Mutations in a minibinder against a YceI-like protein

The target is a lipid/polyisoprenoid-binding YceI-like domain-containing protein from Xanthomonadaceae.

Target sequence: MLLLAASAWAGDNVKHYTLDPVHTRVMFTVEHAGYSNAIGTVSGSTGSLRFDPDDWSSAQLQVRVPMQRVDMGDEKWNRATQARNLLDTEAFPEATFISTAIEPIDPQHASVTGMLTLHGISREIVMQVKLNALKRYPLPPFRRTVGFSASTTISRADFGIDAWSSLIGDRVDLRIEAEAQASRGPAGAAEDSMGAPAKADAAGGDEAAADDTGHDTETVP

Starting binder sequence: MTFEDALKAFKLVLKARGEDDSDEDPENTMKAFWDMDESSKEMLREFFRSFGKKNPEVGDELERLAR

Structure prediction before any mutation:
């Protein structure tokens, strides 16, 4: 009976989210010359998320990561990291991540598989993802906001970023903290979401930062 | 503006945004906001007035509630 009951249950117009580039950050570490694990970040990731906490497997994530925002905390180091023999951000200004499969573990955890494109090379990777919260942000405009933590490890050589292999580690540990806000508009919600997500680069905001950056550019590029 | 008025105004905003069928109780959101300092309440009034200007179907009621 009942069309009204079905209408009430079809309140899924808030399942689309836009990634918040201010509150989404990739952190990476990579071994530097045997002395330390260098720490860098990449800010400014954009993207879209379709997410239903009661059906993780239906989720879709598409992310673009602006590689020129890599930050090692030093301008010279940042330039070396972006150089042609490492990230080559002039040729490859964005990394992307597009989710392809999501395997739920429990209501707050999933393994997310997707295609990472970094340095012009695409590889399948798996991230472990935790849902931290899904609730309204308690300040105007009170948007429904979802927060996740994710982690993975990648090989920079898998993405052709293998210069300085005797000085800079191959394994790059990634940690991602992400926030996204519900996306809607009176007339354009589907158009905004569908157009942007279909074209938005998906990158776990993470893999570009997997670039090795930790060698002294003053002595050798 | 009382807490009751703020909650009523917030529910109008949610309905106008097509979000009044959410699982989350809007009272929980308004309680979280209301525990902030007094300057935050003026931020809320301005939000309701601005929303009302952009959404005329609720504008008069939002203006009344946001006093």
């Amino acid at each position: 009976m009942l069309l009204l009951a079905a209408s009430a249950w079809a309140g899924d117009n808030v399942k689309h989210y836009t990634l918040d580039p201010v509150h989404t950050r990739v952190m990476f570490t990579v071994e530097h010359a045997g002395y330390s694990n260098a720490i860098g970040t990449v800010s400014g990731s954009t993207g879209s998320l379709r997410f239903d906490p009661d059906d993780w497997s239906s989720a879709q994530l598409q992310v673009r990561v602006p590689m020129q925002r890599v930050d090692m905390g030093d301008e010279k180091w940042n330039r070396a990291t972006q150089a042609r023999n490492l990230l080559d951000t002039e040729a490859f200004p964005e990394a992307t991540f597009i989710s392809t499969a999501i395997e739920p573990i429990d209501p707050q955890h999933a393994s997310v598989t997707g295609m990472l494109t970094l340095h012009g090379i695409s590889r399948e990777i798996v991230m472990q993802v935790k849902l931290n919260a899904l609730k309204r942000y308690p300040l105007p405009p009170f948007r429904r906001t979802v927060g996740f933590s994710a982690s993975t490890t990648i090989s920079r050589a898998d993405f052709g970023i293998d210069a300085w292999s005797s000085l800079i580690g191959d394994r790059v540990d990634l940690r991602i903290e992400a926030e996204a806000q519900a996306s809607r508009g009176p007339a354009g919600a589907a158009e905004d979401s569908m157009g942007a997500p279909a074209k938005a680069d998906a990158a776990g905001g993470d893999e570009a930062a997997a670039d090795d950056t930790g060698h002294d550019t003053e002595t050798v590029p | 503006m009382t807490f009751e008025d703020a909650l009523k105004a917030f529910k109008l905003v949610l309905k106008a945004r097509g979000e009044d069928d959410s699982d989350e109780d809007p009272e929980n959101t308004m309680k979280a906001f209301w525990d902030m300092d007094e300057s935050s309440k003026e931020m809320l009034r301005e939000f309701f007035r601005s929303f009302g200007k952009k959404n005329p179907e609720v504008g008069d009621e939002l203006e009344r509630l946001a006093r």

All structures and binding effects described here are computed, and none has been measured.

The first mutant has methionine in place of the binder's Glu24 and glutamate in place of Thr29, both in helix 2, and computed binding falls sharply. Glu24 originally lies against the target's Lys135 and Arg136, hydrogen-bonds to the Arg136 backbone and forms a salt bridge with Arg144. Thr29 rests on the target's Arg136 and Phe142. The mutant cannot be placed reliably, but losing the salt bridge and putting a charge beside an aromatic ring could both hurt.

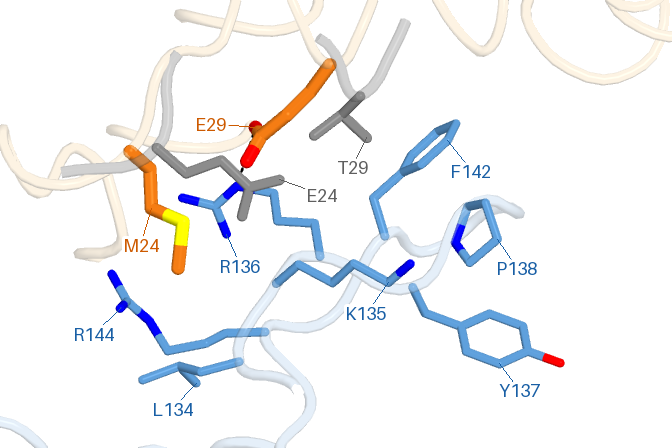
Methionine at 24 and glutamate at 29 near the target's Lys135, Arg136, Phe142 and Arg144, with old side chains gray, new ones orange and target residues blue. These views use one predicted model apiece and draw its polar contacts as dashes; some don't hold up in repeat predictions, and the text doesn't count them.

With aspartate in place of Leu14 in helix 1 and glutamine in place of Phe47 in helix 3, the binder is predicted to bind more weakly. Leu14 had touched the target's Arg136, while Phe47 covered Pro140, Pro141 and Phe142 in a target loop. No dependable pose emerges; polar side chains are probably poor substitutes for this nonpolar packing.

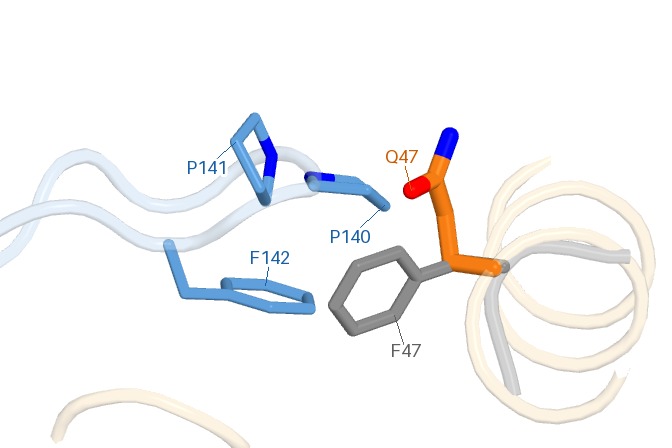
Glutamine at 47, overlaid on the earlier pose, with the target's Pro140, Pro141 and Phe142.

Tryptophan in place of both Phe33 in helix 2 and Leu44 in helix 3 sends computed binding far down. In the starting design, Phe33 spans the target's Pro138, Leu139, Pro140 and Phe142, and Leu44 also meets Phe142. The mutant's position is uncertain, and two bulky rings may be more than this space can hold.

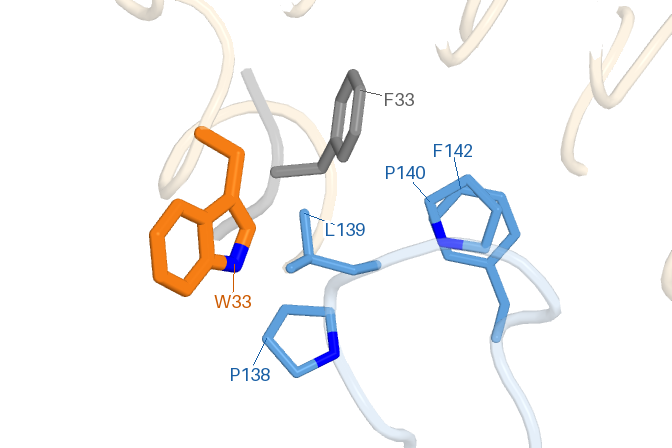
Tryptophan at 33 with the target's Pro138, Leu139, Pro140 and Phe142.

Histidine in place of Phe33, on its own, raises computed binding. The smaller ring still lies against the target's Pro140 and Phe142 and adds a hydrogen bond to the backbone of Pro138, although the binder's Met43 loses its hold on Pro140. The gain probably comes from satisfying a backbone polar group while keeping a flat ring against the loop. This mutant becomes the current lead.

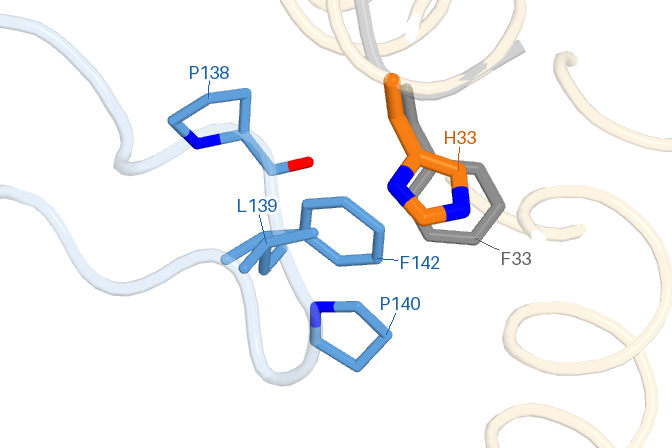
Histidine at 33 with the target's Pro138, Leu139, Pro140 and Phe142.

Computed binding goes down when the current lead takes alanine in place of Glu24 and threonine in place of Met36, both in helix 2. Neither short side chain keeps a stable contact, so Glu24's interactions with the target's Lys135 and Arg136 disappear along with Met36's packing on Pro138 and Leu139. The binder's Arg17 also loses its hydrogen bond to Phe142. Added packing by the binder's Phe10 and Met43 apparently fails to compensate.

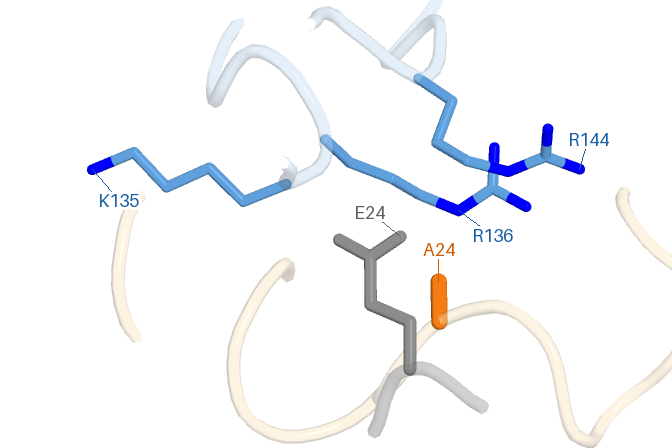
Alanine at 24 with the target's Lys135, Arg136 and Arg144.

A mutant with methionine in place of His33 and alanine in place of Met36 is predicted to bind much more weakly. Met33 still meets the target's Pro140 and Phe142, but its side chain cannot donate a hydrogen bond to Pro138, and Ala36 falls short of Pro138 and Leu139. The binder shifts and picks up contacts elsewhere. Both mutations loosen the grip around Pro138, which may explain the drop.

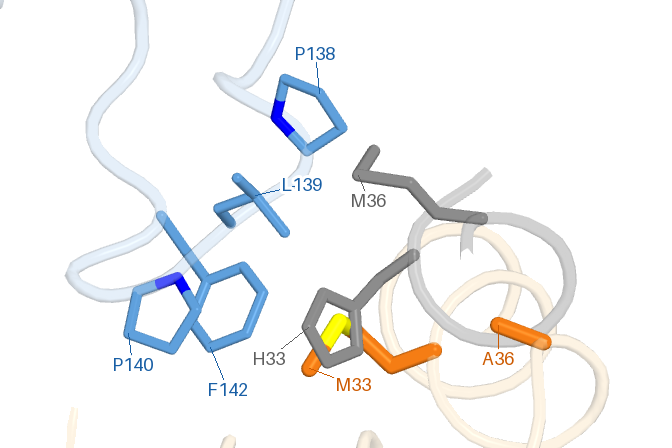
Methionine at 33 and alanine at 36 with the target's Pro138, Leu139, Pro140 and Phe142.

Phenylalanine in place of Leu14, together with leucine in place of Glu24, lowers computed binding steeply. Both original residues touch the target's Arg136, and Glu24 hydrogen-bonds to its backbone. There is no trustworthy pose to inspect, though removing an acid and adding hydrophobic bulk seems a poor match for this basic strand.

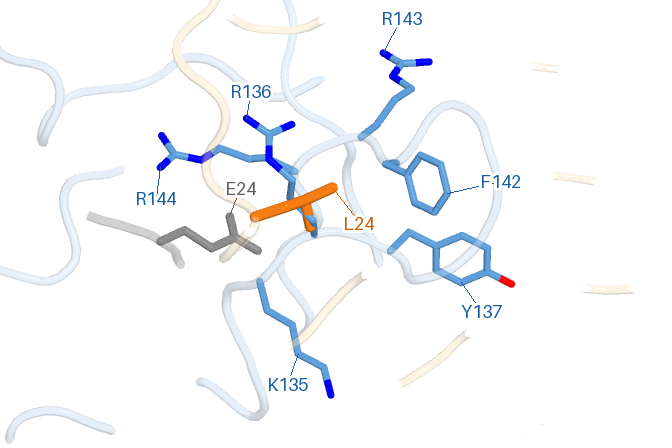
Leucine at 24, overlaid on the earlier pose, near the target's Lys135, Arg136 and Arg144.

With phenylalanine back in place of His33 and arginine in place of Lys41 in helix 3, computed binding drops a long way. The reversal removes the group that hydrogen-bonds to the target's Pro138, while Lys41 had no lasting target contact. Phenylalanine was compatible with the starting interface, so the known contacts do not fully explain why this mutant has no reliable pose.

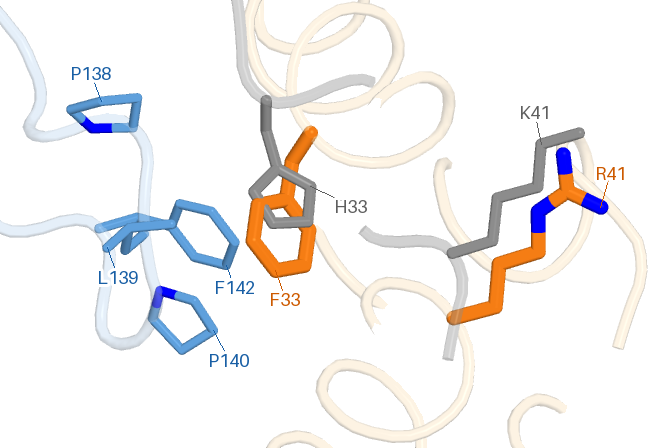
Phenylalanine at 33 and arginine at 41, with the target's Pro138, Leu139, Pro140 and Phe142.

Leucine in place of Glu19 and glutamate in place of Asp21, in the loop after helix 1, give a binder predicted to bind far more weakly. In the current lead, Glu19 forms a salt bridge with the target's Arg136, and Asp21 makes no consistent contact. The mutant's placement is unresolved; the lost charge pair is the likelier cause, though it is not tested separately.

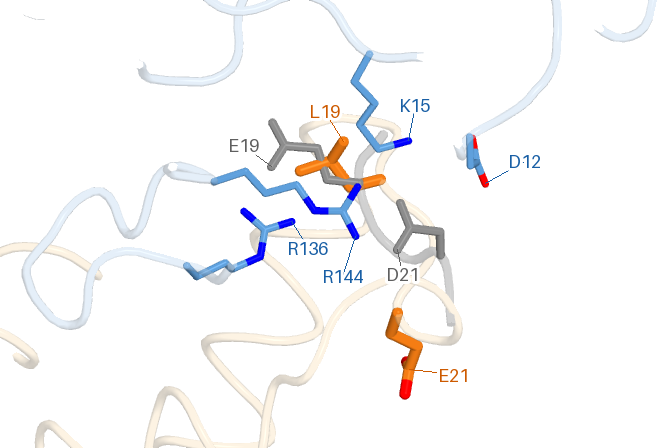
Leucine at 19 and glutamate at 21, overlaid on the earlier pose, with the target's Asp12, Lys15, Arg136 and Arg144.

Isoleucine in place of Arg17, in helix 1, brings computed binding down. Arg17 sits near the like charge of the target's Arg136 but hydrogen-bonds to the backbone of Pro141 and Phe142. Ile17 touches the target's Met194 instead, and the binder's Met43 regains Pro140. Relief from repulsion and this new packing seem too little to pay for the lost hydrogen bonds.

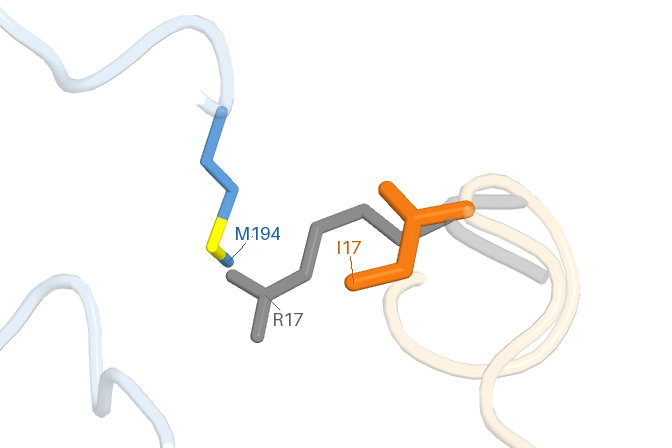
Isoleucine at 17 with the target's Met194, the earlier binder overlaid on the new pose.

The binder is predicted to bind more tightly with tryptophan in place of Arg17 and arginine in place of Met43 in helix 3. Trp17 also gives up the backbone hydrogen bonds and the repulsion, but it lies against the target's Arg184, where a broad aromatic ring may suit better than isoleucine. Arg43 packs against the target's Leu139, which Met43 only grazed, and His33 now reaches Leu139 too. The binder's Asp23 comes near the like-charged Asp54 of the target. Neither mutation can be credited alone, and both pass into the current lead.

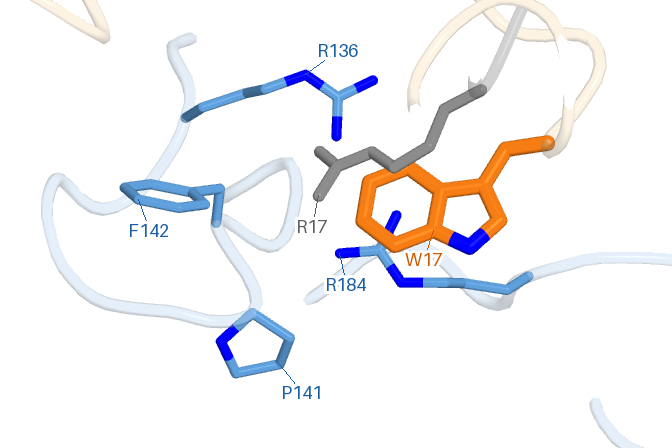
Tryptophan at 17 with the target's Arg136, Pro141, Phe142 and Arg184.

Tryptophan in place of His33 with tyrosine in place of Leu44 makes computed binding plunge. Trp33 loses histidine's contacts with the target loop. Tyr44 takes over the hydrogen bond to Pro138 and adds Pro140 to leucine's contact with Phe142, but the binder moves, pulling Trp17 off Arg184 and breaking Glu24's salt bridge with Arg136. A bond to Pro138 is apparently not enough when larger rings rearrange the interface.

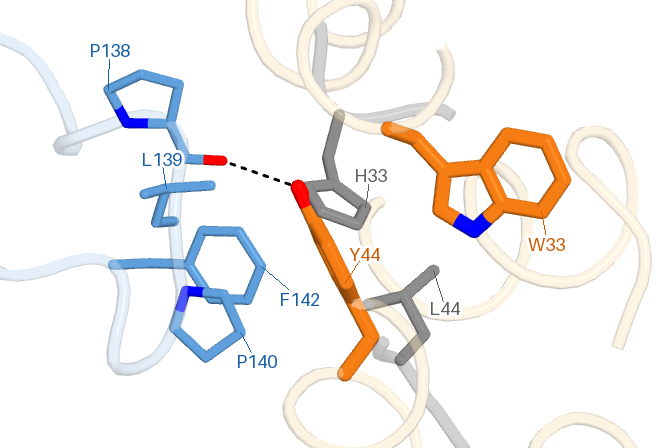
Tyrosine at 44 and tryptophan at 33 with the target's Pro138, Leu139, Pro140 and Phe142.

Much weaker binding is predicted for tyrosine in place of Glu19 and asparagine in place of Thr29. In the current lead, Glu19 pairs with the target's Arg136 and Arg184, and Thr29 nestles against Arg136 and Phe142. No convincing pose is found. Tyrosine lacks the negative charge and asparagine lacks threonine's methyl group, and either loss could matter.

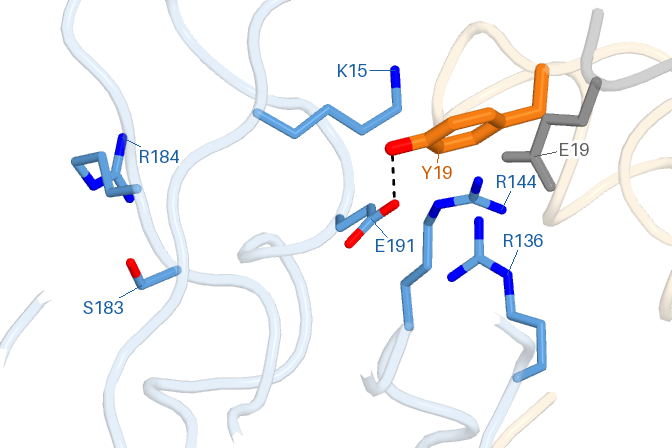
Tyrosine at 19 near the target's Lys15, Arg136, Arg144 and Arg184.

When tyrosine stands in place of both Leu14 and Glu24, computed binding goes down markedly. Tyr14 only brushes the target's Arg136, as leucine does in the current lead, while Tyr24 makes no stable contact where glutamate had salt bridges to Arg136 and Arg144. The binder shifts: Trp17 leaves Arg184 for Arg136 and Phe142, Thr29 loses Arg136, and Glu19 picks up Arg144. The missing acid at 24 is a plausible cause.

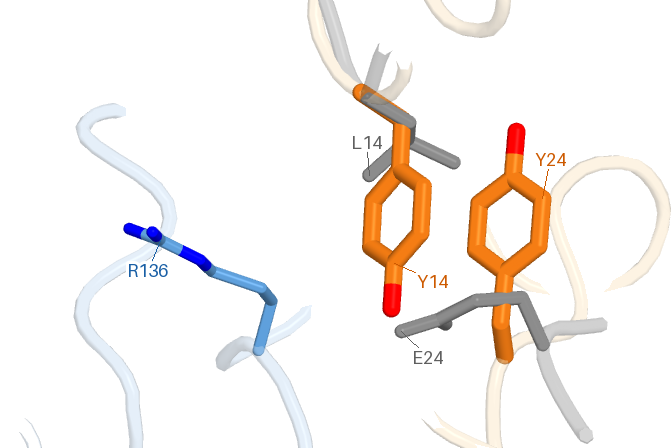
Tyrosines at 24 and 14 with the target's Arg136, the earlier binder overlaid on the new pose.

Methionine in place of Glu19, combined with phenylalanine in place of His33, is predicted to bind far more weakly. These side chains can supply neither the salt bridges to the target's Arg136 and Arg184 nor the hydrogen bond to Pro138. The resulting pose is unreliable, perhaps because both polar anchors go at once.

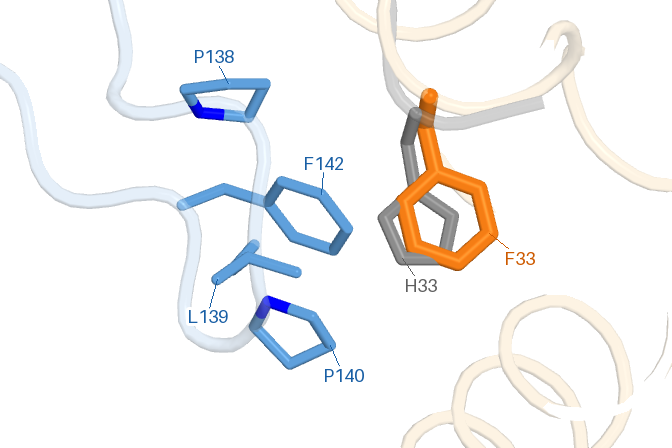
Phenylalanine at 33, overlaid on the earlier pose, with the target's Pro138, Leu139, Pro140 and Phe142.

With glutamine in place of Pro26 and asparagine in place of Asp35, both in helix 2, computed binding goes up. Neither position holds a target contact before or after, so the effect appears indirect. The binder repositions, letting Asp21 form salt bridges with the target's Arg136 and Arg144 and Glu19 add Arg144, while Asp23 moves away from the target's Asp54. Trp17 leaves Arg184, and Glu24 loses its bridge to Arg136. Better charge pairing may account for the gain, though the contacts do not show which mutation moves the binder. Both are kept in the current lead.

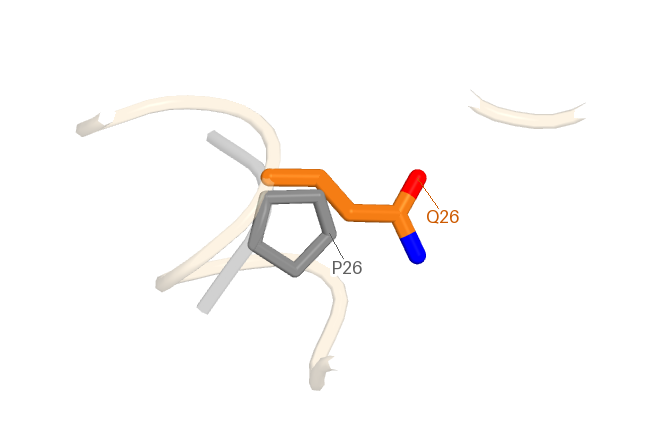
Glutamine at 26, with no target residue close enough to be drawn.

Tyrosine in place of Phe10 and threonine in place of Ala16, both in helix 1, cut computed binding heavily. Phe10 lies against the target's Arg136 and Phe142, whereas Ala16 has no regular target contact. The mutant lacks a credible pose; the added hydroxyl may fit badly at 10, or the branched threonine may disturb the helix.

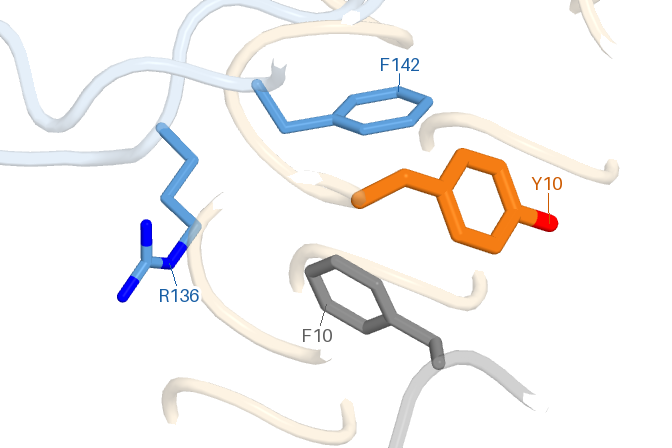
Tyrosine at 10, overlaid on the earlier pose, with the target's Arg136 and Phe142.

The best design overall carries Trp17, Gln26, His33, Asn35 and Arg43. It is predicted to bind much more tightly than the starting binder, and its interface is modelled with confidence.

Final binder sequence: MTFEDALKAFKLVLKAWGEDDSDEDQENTMKAHWNMDESSKERLREFFRSFGKKNPEVGDELERLAR

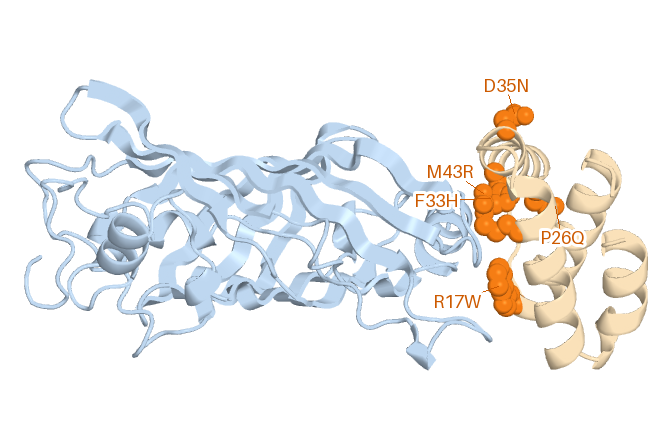
The final complex, with the target pale blue, the binder pale orange and side chains that differ from the start as orange spheres.

The predictions favor a binder that wraps the target loop from Pro138 to Phe142 in mostly nonpolar side chains. The binder's Phe10, Thr29, Met30, Leu44 and Phe47 gather around Phe142, with Phe47 also covering Pro140 and Pro141. Long side chains reach the rest, Met36 at Pro138 and Leu139 and Arg43 at Leu139. Position 33 does best with histidine, a compact ring that both packs and hydrogen-bonds to the Pro138 backbone. At 17 the favored design has tryptophan, which ends up against the target's Pro186 and Ala187.

On the target's basic strands, the predictions favor acids: the binder's Glu19 pairs with Lys15, Arg136 and Arg144, and Asp21 with both arginines. Glu24 is also worth keeping, since every mutant replacing it has lower computed binding, although it is not among the final contacts. The changes to avoid are uncharged residues at 19 or 24, larger rings at 33 and 44, short side chains at 36, more polar ones at 10, 29 or 47, and isoleucine at 17. Apart from histidine over phenylalanine at 33 and arginine over isoleucine at 17, these preferences are inferred from modelled contacts and paired mutations, so each position's share remains uncertain.